A tyrosine at the head of a short aromatic run, tyrosine–phenylalanine–tyrosine, marked the site on the target, the UPF0125 protein HAPS_0712 from Gammaproteobacteria. The binder was a nanobody (VHH). All structures and binding outcomes were computed, and none was tested by experiment.

Target sequence: MVSDTQKIVVEVIYAYPEKYFYKKMELDNPLSIQNVILQSGVLQKHTEIDLRENKVGVFSRPAKLTDMVENGDRIEIYRPLIADPKEIRRKRAEEQKK

Starting nanobody: DVQLVESGGGLVQAGGSLGLSCAASGTSISSGLAGWYRQAPGKQREMVATSFTEDRTSYADSAKGRFTISRDNAKNTVYLQMNSLKPEDTAVYYCNYLRLGAYSGDGNYWGQGTQVTVSS

Predicted complex (target, then binder):
Amino acid sequence: MVSDTQKIVVEVIYAYPEKYFYKKMELDNPLSIQNVILQSGVLQKHTEIDLRENKVGVFSRPAKLTDMVENGDRIEIYRPLIADPKEIRRKRAEEQKK
Amino acid sequence: DVQLVESGGGLVQAGGSLGLSCAASGTSISSGLAGWYRQAPGKQREMVATSFTEDRTSYADSAKGRFTISRDNAKNTVYLQMNSLKPEDTAVYYCNYLRLGAYSGDGNYWGQGTQVTVSS
Repeated sequence: MVSDTQKIVVEVIYAYPEKYFYKKMELDNPLSIQNVILQSGVLQKHTEIDLRENKVGVFSRPAKLTDMVENGDRIEIYRPLIADPKEIRRKRAEEQKK
Repeated sequence: DVQLVESGGGLVQAGGSLGLSCAASGTSISSGLAGWYRQAPGKQREMVATSFTEDRTSYADSAKGRFTISRDNAKNTVYLQMNSLKPEDTAVYYCNYLRLGAYSGDGNYWGQGTQVTVSS
């Protein structure tokens, strides 16, 4: 079969303390960031992720869930927003000093 | 005041080898994802290799079998050994480090890049 040779290769990464998810995906067609995240399986493995709360990015830049992915994109899911971020941030800093 | 400093780039003939190093300061690389990316003129930056732990590495298809990422957490340094280089490997190579637990992009660090030029 003479196929389209322009596969879209993307990565999905979630790096939270004590947890890690990484998946490389090959797509036949562009998908939105949201659809890539859904197809990656990350939400099934890490049920604490809520895409309304967790920010996402591509190569350190903020991204919207509706943005379409491009070949080579690394989709980054960041840690959740916490209701008292000052207290949680302080506790995390103390734990990381060791 | 996190810094990533790449070194080891240069001019090499096709078929040759180069070893790149990325020295980190201001953060420990043991707590995150380190990687090498490259960008050729007129092209998007692309992943070459990533390492989260010594057992969790990933490579672009163009790099598999030729390039090896490694890390030395005691020296806080990430390496990329590049063998069997081709002119298509010509690019600026960037070191990247993503700290675990980043709230946003503020835990994602990049070096300034090192030029690799492969002559035919």

Residues were numbered sequentially along each chain, without an antibody numbering scheme. Every edit was made in the nanobody, and each variant was built from and compared with the baseline, the best design up to that point. The starting design could not be placed on the target with confidence.

## Variant 1

F52I in CDR2 and Y103E in CDR3 together yielded a tighter predicted binder, which became the baseline. A defined pose emerged, with I52 against the target's Y22 and E103 packed and salt-bridged to the target's R79. Charge pairing may have helped to seat CDR3, but neither edit could be credited alone.

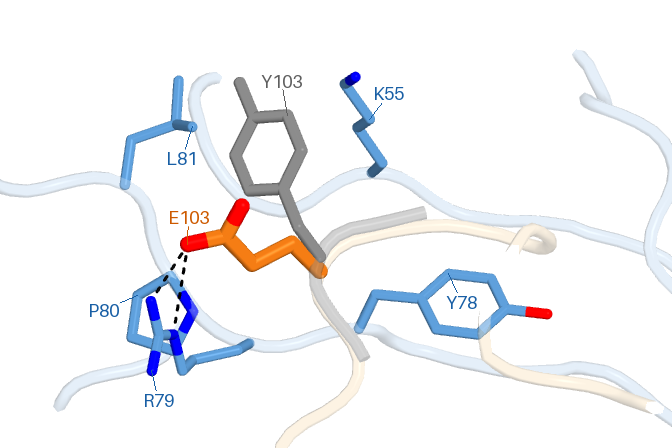
Y103E is shown with the target's K55 and Y78 to L81, with the old side chain gray, the new one orange and target residues blue. The close-ups each come from a single predicted structure, whose polar contacts are dashed; the text counts only contacts that most of the models share.

## Variant 2

L33Y in CDR1 with N108Y in CDR3 was a heavy loser for predicted binding, and the baseline stood. L33 had rested on the target's I13 and Y20, while N108 had hydrogen-bonded to its S60, R74 and E76. No reliable pose remained. Tyrosine may have been too large for either spot, and was unlikely to reproduce the bonds of a compact amide.

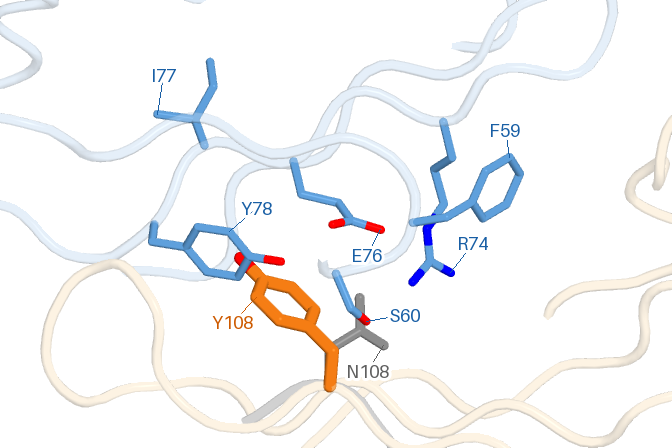
N108Y is shown with the target's S60, R74, E76 and Y78, the variant overlaid on the baseline pose.

## Variant 3

The CDR3 edits L98I and S104D were expected to weaken binding and were dropped. Residue 98 kept its backbone hydrogen bond to the target's Y20, but its packing moved from A15 to Y20. D104 lay against the target's K55 and Y78, which serine had only grazed, while the binder's A102 lost its packing on Y78. Either edit could have unsettled the loop.

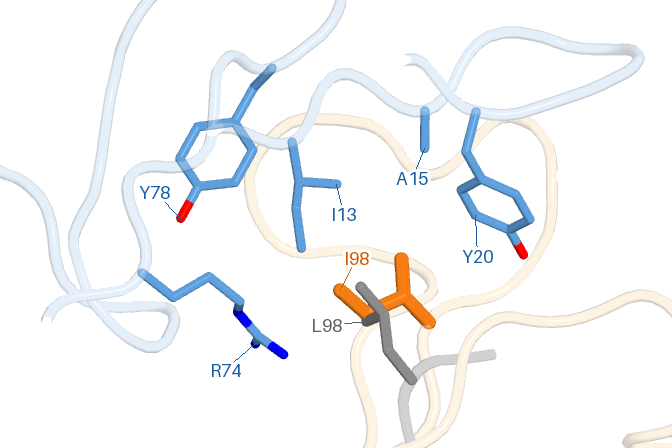
L98I is shown with the target's I13, A15 and Y20.

## Variant 4

The predicted effect of L33R in CDR1 and R99L in CDR3 was strongly unfavorable, leaving the baseline in place. The complex could no longer be modelled with confidence. R99 had only brushed the target's A15 and Y20, whereas L33 had packed on I13 and Y20. A charge on that hydrophobic patch was a plausible cause, although it was not tested alone.

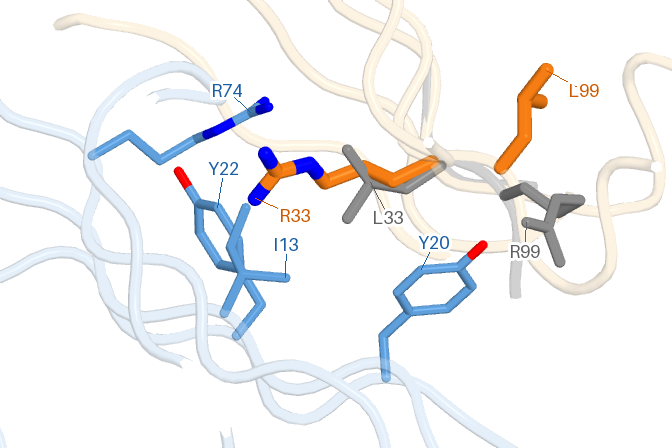
L33R and R99L are shown with the target's I13, Y20 and Y22, the variant overlaid on the baseline pose.

## Variant 5

With S31A in CDR1 and G105F in CDR3, the binder was predicted to perform like the baseline, which was retained. Residue 31 stayed at the fringe of the target's Y20. Where glycine had skimmed S60 and Y78, F105 spread over those target residues and K55, V56, G57, R61 and P62. However, the binder's G101 lost its backbone bond to the target's A15, which may have offset the added packing.

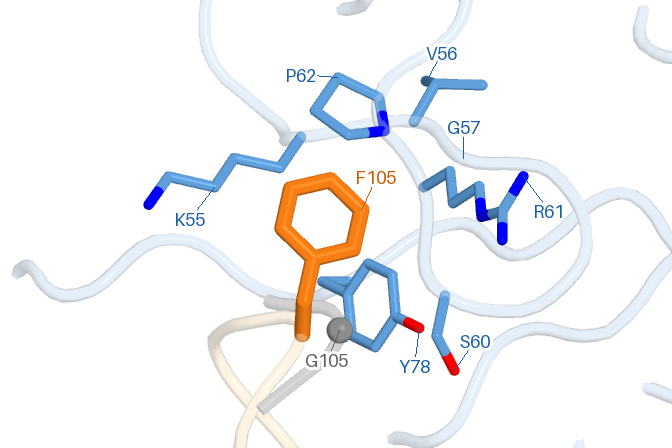
G105F is shown with the target's K55 to G57, S60 to P62 and Y78.

## Variant 6

When E103R and S104P were made in CDR3, modelled recognition of the target improved, and both were carried forward. R103 gave up the salt bridge and brought a like charge near the target's R79, yet it packed on R79 and I82 and hydrogen-bonded to the backbone of P80. P104 settled on the target's K55, Y78 and L81, where serine had made little contact. These gains, perhaps with a loop stiffened by proline, apparently outweighed the repulsion.

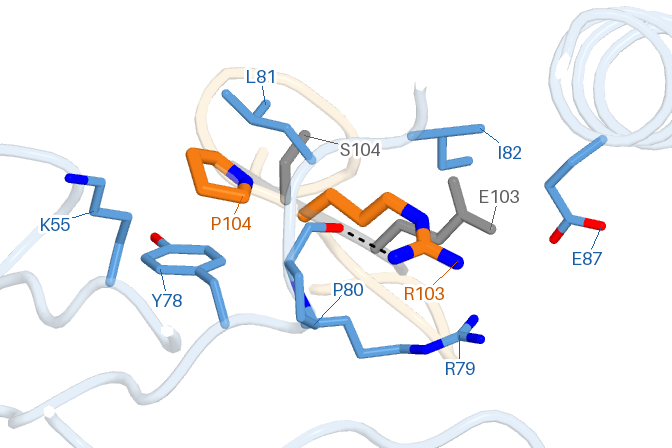
E103R and S104P are shown with the target's K55 and Y78 to I82, the old binder overlaid on the new pose.

## Variant 7

L98V and A102K, applied to CDR3, yielded a looser predicted binder and were not kept. Leucine had covered the target's I13, A15 and Y20, but the shorter valine only grazed I13 and R74. K102 lay on the target's L81, without alanine's packing on Y78 or its backbone bond to R79.

The pose shifted, and the binder's L100 and G101 took over contacts with Y78 and R79, respectively. Hydrogen bonds to the target's E11, Y20 and Y22 were lost, suggesting a poorer overall fit.

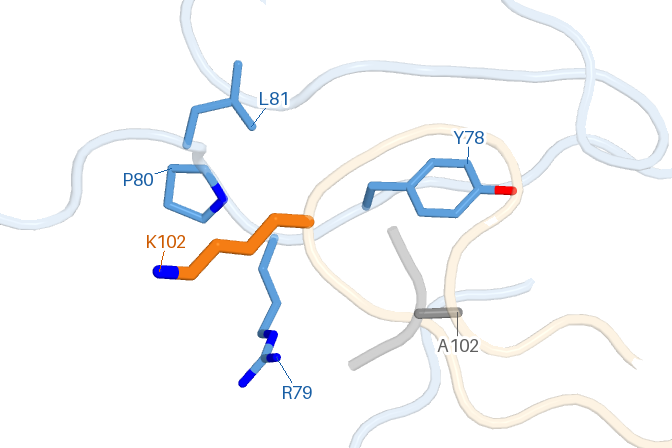
A102K is shown with the target's Y78 to L81, the old binder overlaid on the new pose.

## Variant 8

S58T in CDR2 with P104S in CDR3 was a loser for predicted binding by a wide margin, and was discarded. T58 still touched the target's Y22 but lacked serine's hydrogen bond to it. S104 scarcely reached the target's Y78, giving up proline's seat across K55, Y78 and L81. Despite small gains elsewhere, the binder's R56, L98 and L100 also lost contacts with the target's Y20 and Y22. The damage could not be assigned to one edit.

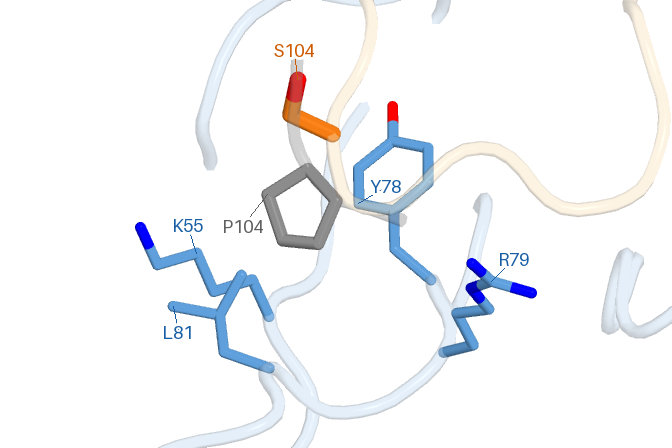
P104S is shown with the target's K55, Y78, R79 and L81.

## Variant 9

The CDR1 edits S28T and A34V were expected to strengthen binding, and this variant became the baseline. Neither position touched the target consistently before or after, so the contacts did not explain the gain. The β-branched side chains may have steadied the nanobody's own structure.

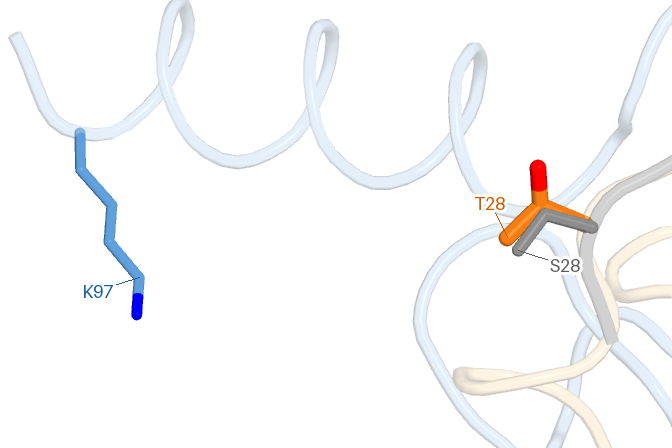
S28T is shown with the target's K97.

## Variant 10

The computed effect of A102M in CDR3 was highly unfavorable, and alanine was retained. Methionine packed on the target's E76 as well as Y78, but the backbone bond to R79 disappeared. The binder's L98 also left the target's A15 and Y20 for R74, and its R56 came off Y22. The longer side chain appeared to displace the loop.

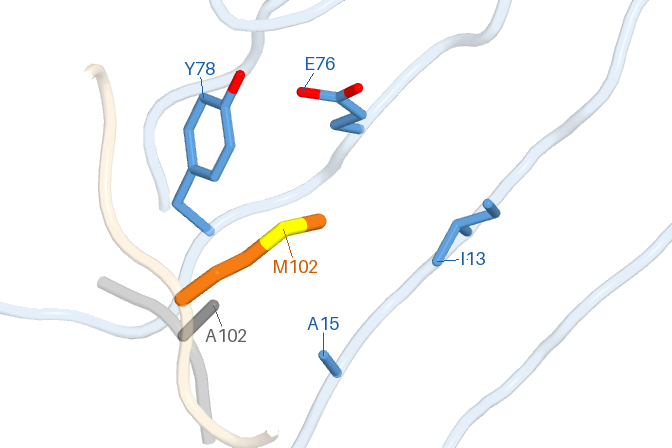
A102M is shown with the target's I13, A15, E76 and Y78.

## Variant 11

With S58R in CDR2 and N108L in CDR3, the binder was predicted to fall far short of the baseline, which stood. S58 had lain against the target's Y22, and N108 had hydrogen-bonded to its S60, R74, E76 and Y78. The variant had no dependable pose. A leucine side chain could not supply those bonds, though a bulky arginine at 58 may also have interfered.

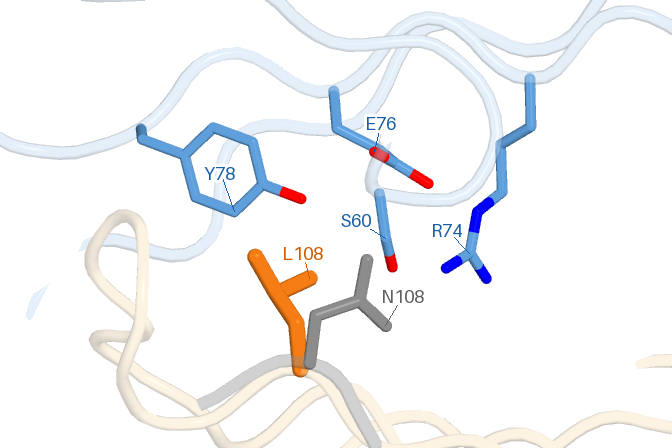
N108L is shown with the target's S60, R74, E76 and Y78, the variant overlaid on the baseline pose.

## Variant 12

When L98F and L100A were made in CDR3, modelled recognition deteriorated, and neither was kept. F98 stayed on the target's I13 and A15 but exchanged packing on Y20 for E76 and Y78. A100 still touched the target's E18 and Y20 but no longer reached K19. Both backbone bonds to Y20 survived, pointing to poorer side-chain fit at one or both positions.

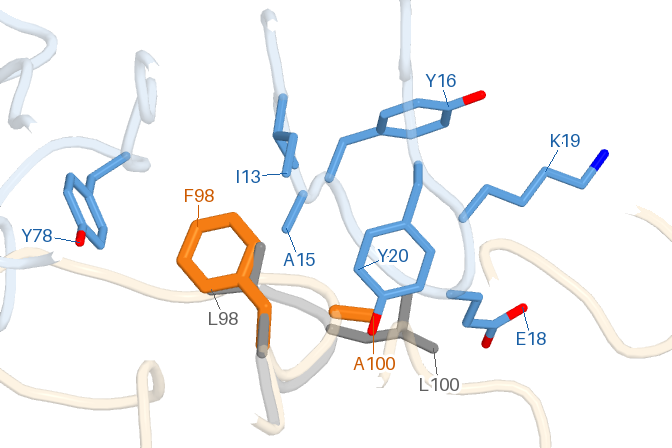
L98F and L100A are shown with the target's I13, A15, E18 to Y20 and Y78.

## Variant 13

A102D in CDR3 yielded a much looser predicted binder and was rejected. Alanine had packed on the target's Y78 and paired its backbone with R79; with aspartate, no convincing pose was found. Together with the methionine result, this suggested that the position needed a small, uncharged side chain, even close to a target arginine.

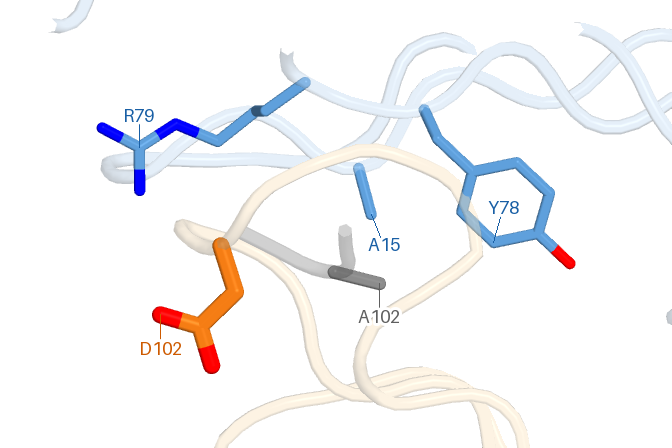
A102D is shown with the target's A15, Y78 and R79, the variant overlaid on the baseline pose.

## Variant 14

I52F, restoring the original CDR2 residue, was a winner for predicted binding and entered the baseline. Isoleucine had touched only the target's Y22, whereas phenylalanine packed on both Y20 and Y22, and the binder's E54 and R56 gained hydrogen bonds to Y20. This seemingly outweighed the loss of L33's backbone bond to Y20 and of T50's contacts with the target's E11 and Y22. In hindsight, the gain in variant 1 may have owed more to Y103E.

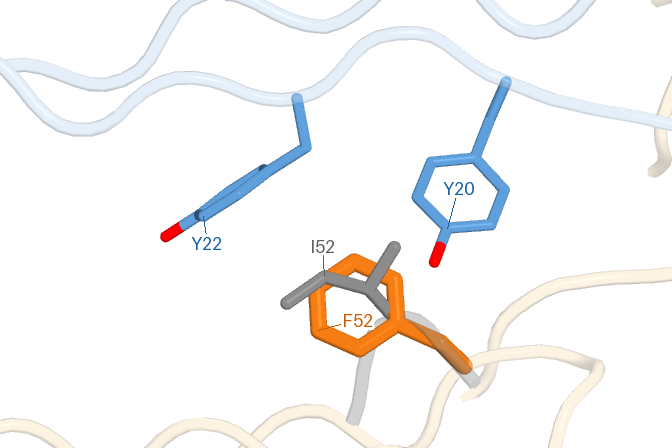
I52F is shown with the target's Y20 and Y22.

## Variant 15

G101F in CDR3 was expected to weaken binding severely and was not adopted. Glycine had formed backbone-to-backbone hydrogen bonds with the target's A15 and Y16, and the variant could not be placed reliably. So close an approach of the main chains probably left no room for a ring.

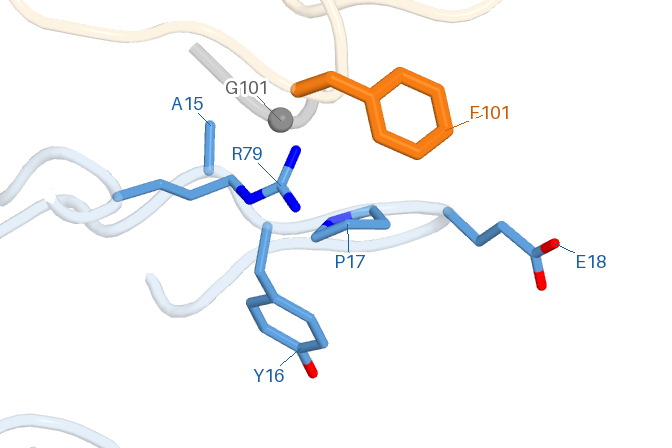
G101F is shown with the target's A15 to E18 and R79, the variant overlaid on the baseline pose.

## Variant 16

The predicted effect of G101S in CDR3 was markedly unfavorable, so glycine stayed. Serine made only glancing contact with the target's A15 and R79. The backbone bonds to A15 and Y16 vanished, as did the one from the binder's A102 to A15. Even a small side chain seemed too much, whether through crowding or because the loop needed a conformation suited to glycine.

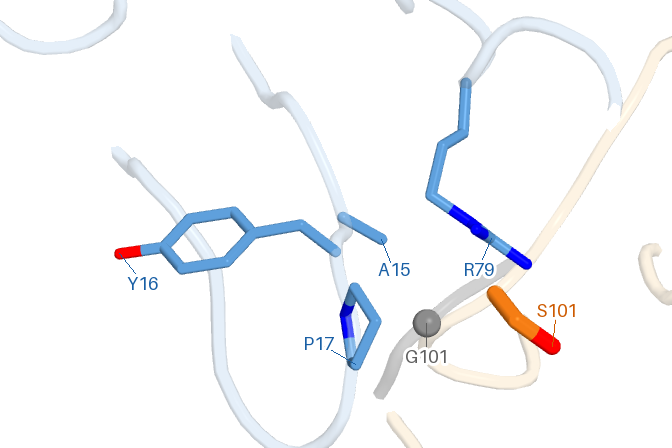
G101S is shown with the target's A15, Y16, P17 and R79.

## Variant 17

With L98T in CDR3, the binder was predicted to underperform the baseline badly, and leucine was kept. L98 had packed on the target's I13 and A15, and threonine left no trustworthy pose. A short, polar side chain presumably covered that patch poorly. Isoleucine, valine and phenylalanine had also fared worse here, though always alongside another edit.

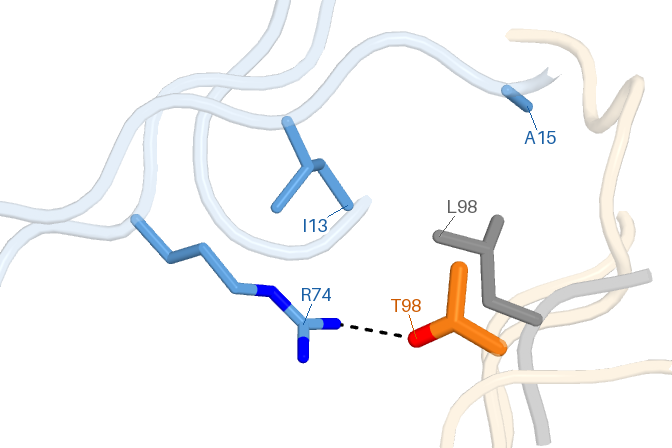
L98T is shown with the target's I13, A15 and R74.

## Variant 18

When N96W was made in CDR3, modelled recognition deteriorated sharply, and the baseline was unchanged. Asparagine had hydrogen-bonded to the target's R74, and with tryptophan the pose became uncertain. The indole lacked an oxygen to accept that bond and was probably too bulky.

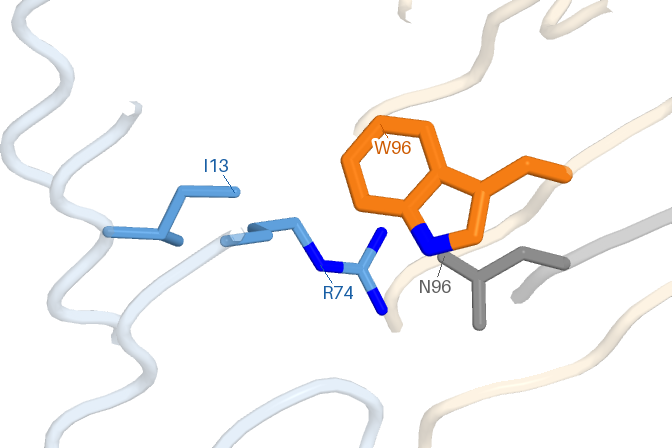
N96W is shown with the target's I13 and R74.

## The resulting design

Variant 14 was the best overall, with a confidently modelled interface and far better predicted binding than the start. Its net edits were S28T, A34V, Y103R and S104P.

Final nanobody: DVQLVESGGGLVQAGGSLGLSCAASGTTISSGLVGWYRQAPGKQREMVATSFTEDRTSYADSAKGRFTISRDNAKNTVYLQMNSLKPEDTAVYYCNYLRLGARPGDGNYWGQGTQVTVSS

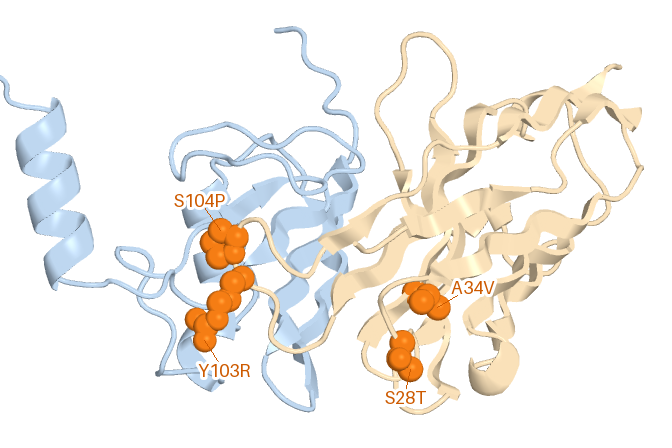
The whole final complex is shown with the target pale blue, the binder pale orange and the side chains that differ from the start as orange spheres.

## What the predictions favored

CDR3 carried much of the interface. The predictions favored leucine at 98 on the target's I13 and A15, glycine at 101 for backbone pairing with A15 and Y16, and alanine at 102 against Y78, with its backbone bonded to A15 and R79. Arginine at 103 and proline at 104 were favored as a pair along the target's Y78 to I82.

The target's Y20 and Y22 suited an aromatic ring at binder position 52, with leucines at 33 and 100 also lying on Y20. The polar patch around the target's R74 and E76 suited compact amides at 96 and 108. Evidence for 33, 100 and 108 came only from paired edits. The framework residues Y37, R45 and W110 packed on the target's F59 but were never varied.

The predictions argued against any side chain at 101, bulk or charge at 102, a short polar residue at 98, and hydrophobic replacements for the asparagines. Added packing did not pay when it came at the cost of backbone hydrogen bonds between CDR3 and the target.